Scientist: The target is the bacterial regulatory protein RecX: MVYQDTYNIEQILQKMQRYCAYQERCHQEVEHKLRSYPLTKNARDEILLKLLEDNFLNEERYAKAYVSGKFKIKKWGKNRLKAELKKRNISSYNIKNALSQIDQTTYEASFYQLALKRYKQLENIKAVSEKKKKFADYLFYRGWESQLVGDAIRKLFKP

The starting minibinder is: RIEELRRLLLFVYRLQYAFRKALRKRRKKGGNEDKLDEIDSRFHDRFSAIEARLKRRLREAAAEERRQ

All structures and binding effects here are computed rather than measured, so they may be mistaken.

Are the binder substitutions L10N and H44L likely to harm binding?

Colleague: Yes, likely very harmful. Binder L10 rests against target D45 and L48, and binder H44 against target Y93. The new design has no reliable pose, so its contacts are unknown. Polar asparagine may suit the L48 surface poorly, though either substitution could be responsible.

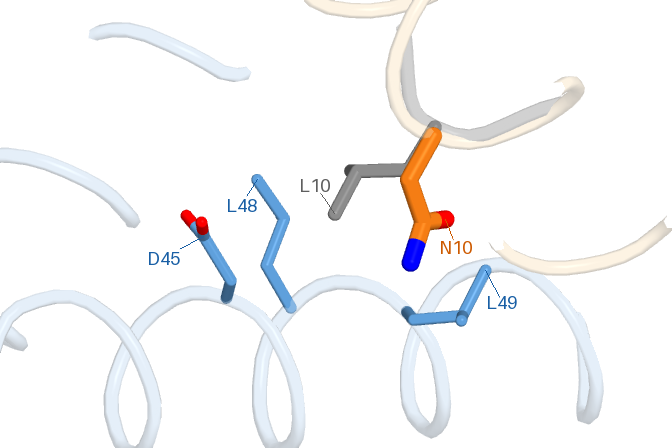
L10N laid onto the earlier pose, with the old side chain gray, the new one orange and target D45, L48 and L49 blue. Throughout, dashed lines are the polar contacts of just the one model drawn; the text follows the consensus of the predictions, so the two can differ.

Scientist: With R14V and R24M, is binding tightened or loosened?

Colleague: Loosened, going by the prediction. Valine gives up the salt bridge to target D45. Methionine lies against target K86 and K87 but cannot donate arginine's hydrogen bond to the K87 backbone. Binder Y13 also loses target H27 and L48, which may add to the cost.

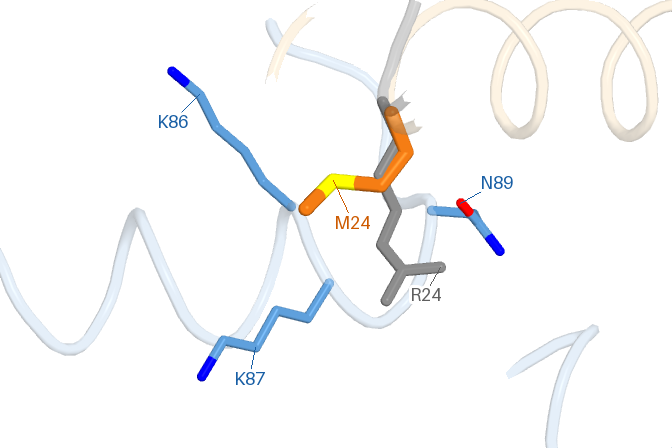
R24M beside target K86, K87 and N89.

Scientist: Following Y13L and R20L, how does the binder compare with the baseline, still the starting design?

Colleague: It is predicted to bind worse. Binder Y13 hydrogen-bonds to target H27 and touches H27, L48 and L52, whereas leucine reaches only L52. Binder L20 stays against target N89 and S91, without arginine's salt bridge to E59 or bond to the N89 backbone. The two effects aren't separated here.

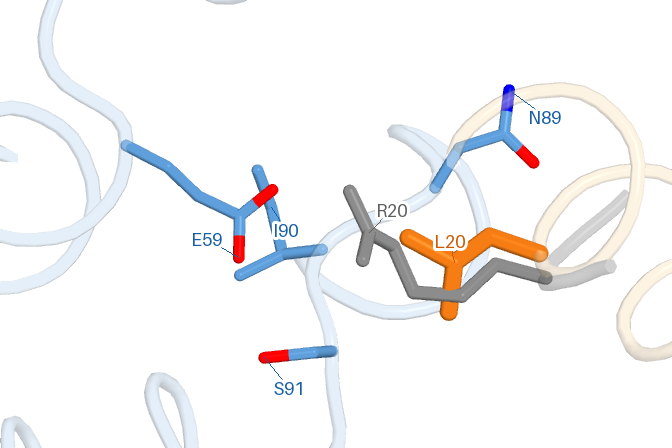
R20L beside target E59, N89 and S91.

Scientist: Which way do you predict Q16H and S41T shift affinity?

Colleague: Upward; affinity likely rises, and this design becomes the baseline. Binder position 16 has no lasting contact either way. Binder S41 only grazes target S92 and Y93, while threonine settles against Y93, plausibly through its extra methyl group. Binder H44 gains a hydrogen bond to target S91, though binder E33 loses its salt bridge to target K86.

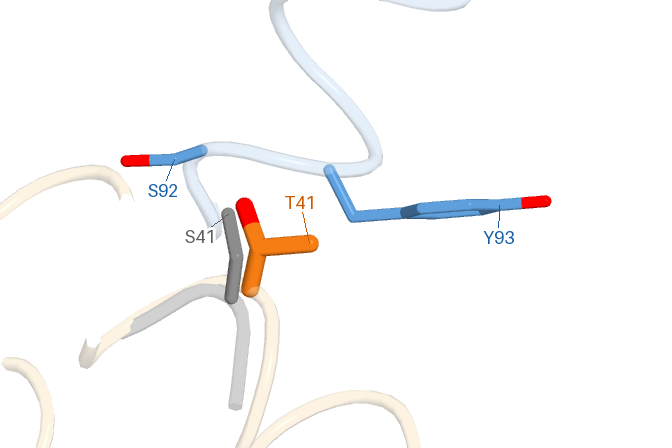
S41T beside target S92 and Y93.

Scientist: Is K55R likely to be harmful?

Colleague: No, likely beneficial, and it is carried forward. The lysine has no stable partner, but arginine hydrogen-bonds to the backbone of target L52, perhaps thanks to its longer reach. Binder R14 also gains a salt bridge to target E31, so some benefit may be indirect.

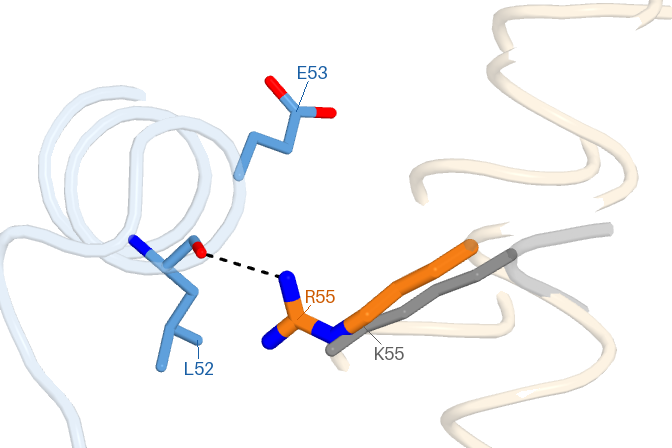
K55R beside target L52 and E53.

Scientist: Do R20P and T41V tighten or loosen binding?

Colleague: They are predicted to loosen it greatly. Valine still touches target Y93 and adds S92. Proline keeps only target S91, losing E59 and N89, and binder R14, R24 and D40 each lose a polar contact. Proline lacks a backbone amide hydrogen, so it may distort the first helix.

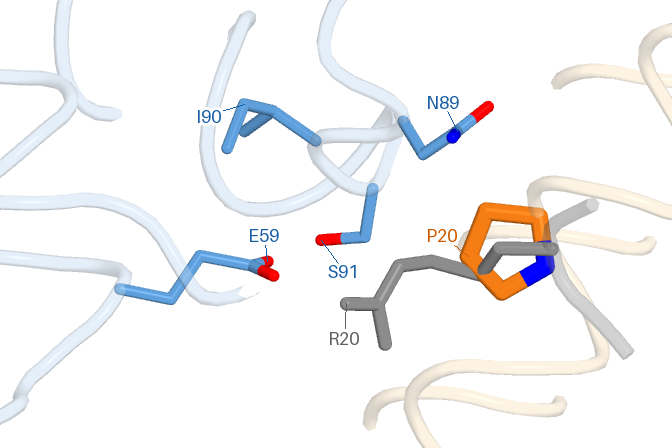
R20P beside target E59, N89 and S91.

Scientist: After Y17V and D40S, how does binding compare with the baseline?

Colleague: It is modelled as far worse. Binder Y17 spans target H27 and N89, hydrogen-bonding to the latter; valine touches target E31 instead. Binder D40 lies on target S91 and S92 and bonds to the S92 side chain and backbone; serine holds none of this. Both replacements may be too short for those partners.

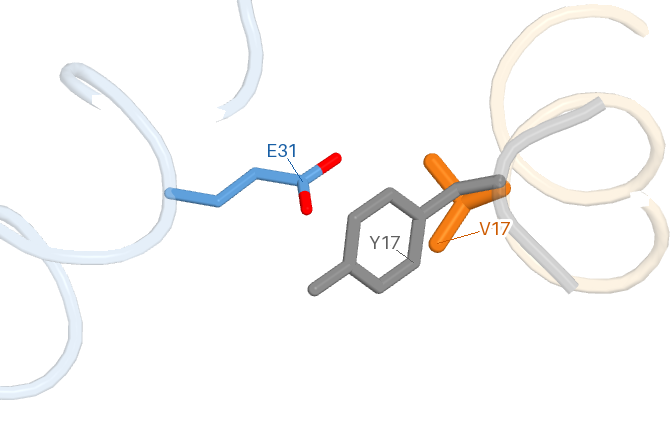
Y17V beside target E31, with the old binder laid onto the new pose.

Scientist: Predict the direction in which L10A and R14G shift affinity.

Colleague: Downward; affinity likely drops sharply. Alanine keeps target D45 but loses L48, and glycine forfeits the salt bridges to target E31 and D45. Binder Y13 also leaves target H27. Reduced hydrophobic contact and a helix loosened by glycine could both contribute.

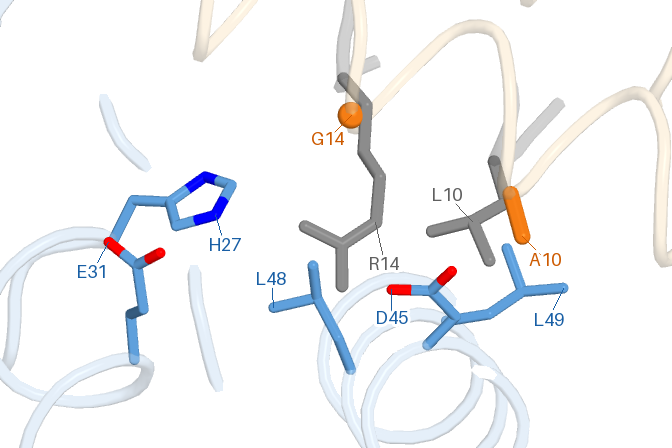
L10A and R14G beside target E31, D45 and L48.

Scientist: Is R20Q likely to harm binding?

Colleague: No, likely neutral, and the baseline stays. Glutamine still lies against target N89 and S91 but drops the E59 salt bridge and the bond to the N89 backbone. As a lone substitution, it suggests those polar contacts add little, perhaps because water competes for them.

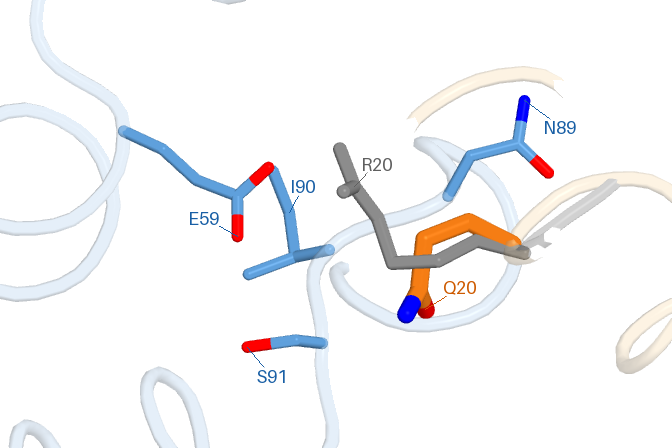
R20Q beside target E59, N89 and S91.

Scientist: With R6Y and D40E, is binding tightened or loosened?

Colleague: Much loosened, by the look of the prediction, and no dependable pose emerges. Binder R6 forms salt bridges with target E46 and E53, which neutral tyrosine cannot replace. Glutamate keeps the charge of binder D40, but its extra carbon may spoil the fit to target S92. Either could be the cause.

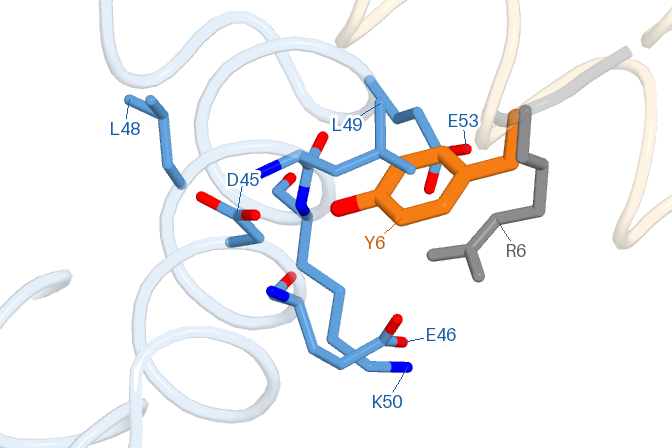
R6Y laid onto the earlier pose, beside target E46, L49 and E53.

Scientist: Following R14L and R20I, how does the design compare with the baseline?

Colleague: It is predicted to bind better and becomes the baseline. Leucine gives up the salt bridges to target E31 and D45 and merely brushes H27 and L48. Isoleucine loses arginine's polar contacts but stays against target N89 and S91. Meanwhile, binder L10 gains target L49, binder R24 bonds to target N89, and binder D40 trades its bond to the target S92 side chain for one to the Y93 backbone. Binder H44 loses target S91. The helices may seat better overall, since the new side chains' own contacts don't explain the gain.

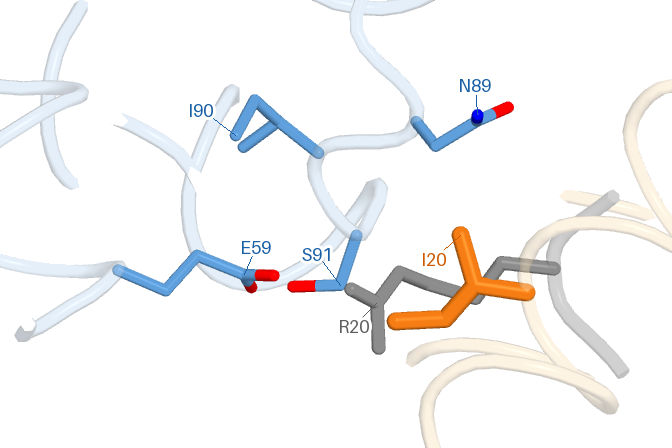
R20I beside target E59, N89 and S91.

Scientist: Which way should E4Q and K21V move affinity?

Colleague: Neither way; predicted affinity is about unchanged, and they aren't kept. Binder position 4 has no regular partner before or after, and valine touches target N89 as lysine does. A new contact between binder L9 and target L49 brings no evident benefit.

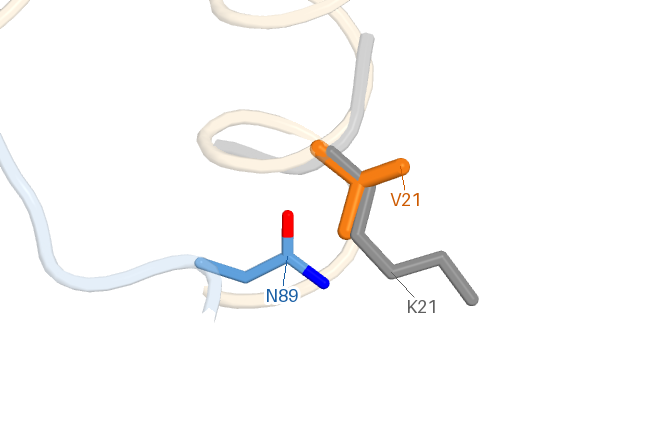
K21V beside target N89.

Scientist: Are D40R and R55Y likely to be harmful?

Colleague: Yes, likely severely so. In this baseline, binder R55 only skims target L52 and E53, and tyrosine likewise skims L52. Position 40 changes more: aspartate bonds to the backbone of target S92 and Y93, while arginine finds no lasting partner. Binder D37 also loses its bonds to target K86 and S92, and binder R24 its bond to target K87. A long, positive side chain probably fits badly where a small hydrogen-bond acceptor sits.

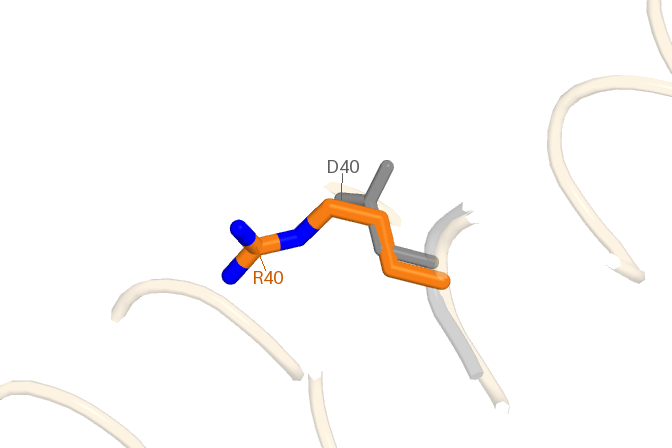
D40R with the old binder laid onto the new pose and no target residue near enough to draw.

Scientist: Do Y13L and D37E tighten or loosen binding?

Colleague: They loosen it greatly in the prediction, and the pose changes. Leucine again keeps target L52 but loses H27. Binder D37 pairs with target K82 and K86 and hydrogen-bonds to S92, yet glutamate holds none of them. Charge alone seems insufficient, though the altered pose blurs the cause.

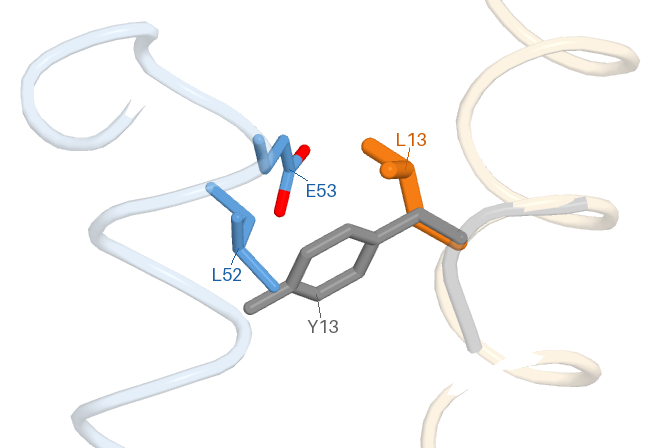
Y13L beside target L52 and E53, with the old binder laid onto the new pose.

Scientist: After L10Q and R24Y, how does binding compare with the baseline?

Colleague: It is expected to be worse. Glutamine keeps target D45 and L49 and adds a bond to the D45 backbone, but loses L48. Tyrosine lies along target K86 and K87 without arginine's hydrogen bonds to K87 and N89. The new bond apparently doesn't repay those losses.

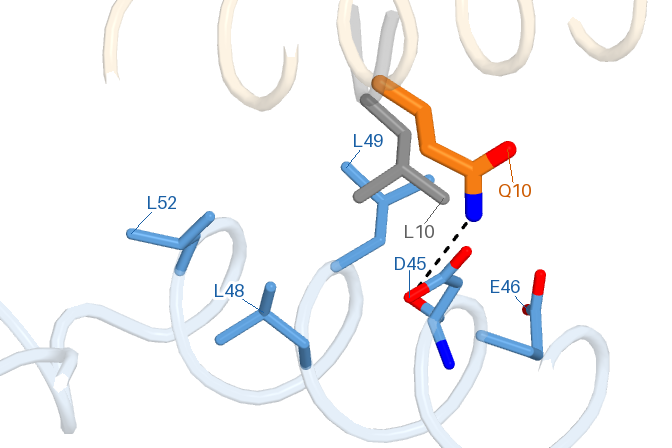
L10Q beside target D45, L48 and L49.

Scientist: Predict how Y13E and K21R shift affinity.

Colleague: Downward; affinity likely falls steeply, and the binder can't be placed with confidence. In the baseline, binder Y13 engages target H27 and L52, and binder K21 touches target N89. Arginine is a conservative replacement for lysine, so I suspect the glutamate, which removes a ring and puts a charge by a partly hydrophobic surface.

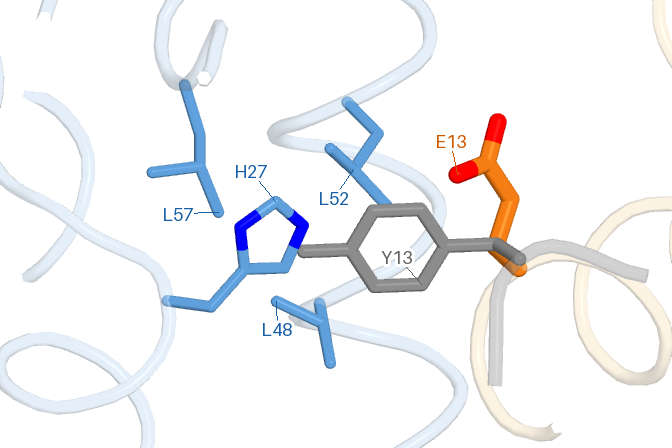
Y13E laid onto the earlier pose, beside target H27, L48 and L52.

Scientist: Which design is best overall?

Colleague: The one carrying R14L, Q16H, R20I, S41T and K55R. It is predicted to bind far better than the start, with a confidently modelled interface.

Its sequence is: RIEELRRLLLFVYLLHYAFIKALRKRRKKGGNEDKLDEIDTRFHDRFSAIEARLRRRLREAAAEERRQ

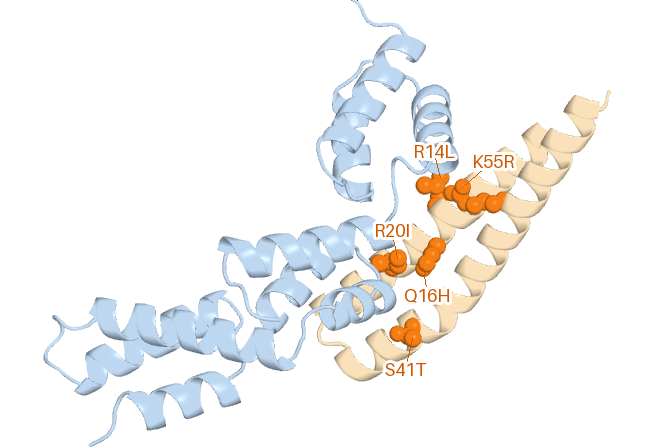
The final complex, with the target pale blue, the binder pale orange and side chains that differ from the start as orange spheres.

Scientist: What does RecX want from a binder?

Colleague: On the binder's first helix, the predictions favor leucine at 10 against target L48 and L49, and tyrosines at 13 and 17, combining ring contact with hydrogen bonds to target H27 and N89. Arginines flank them: binder R6 pairs with target E46 and E53, and binder R24 bonds to target K87 and N89. Positions 14 and 20 don't appear to need salt bridges, since leucine and isoleucine do well there together.

On the second helix, they favor short acidic side chains: binder D37 facing target K82, K86 and S92, and binder D40 on the backbone of target S92 and Y93. Binder T41 and H44 rest against that same Y93. Arginine is preferred to lysine at 55, although its hydrogen bond doesn't persist in the final design.

Most substitutions come in pairs, so individual blame is tentative. Still, the predictions argue against proline or glycine within the first helix, small or polar residues at 10, replacing the tyrosines or flanking arginines, and changing either aspartate, even to glutamate.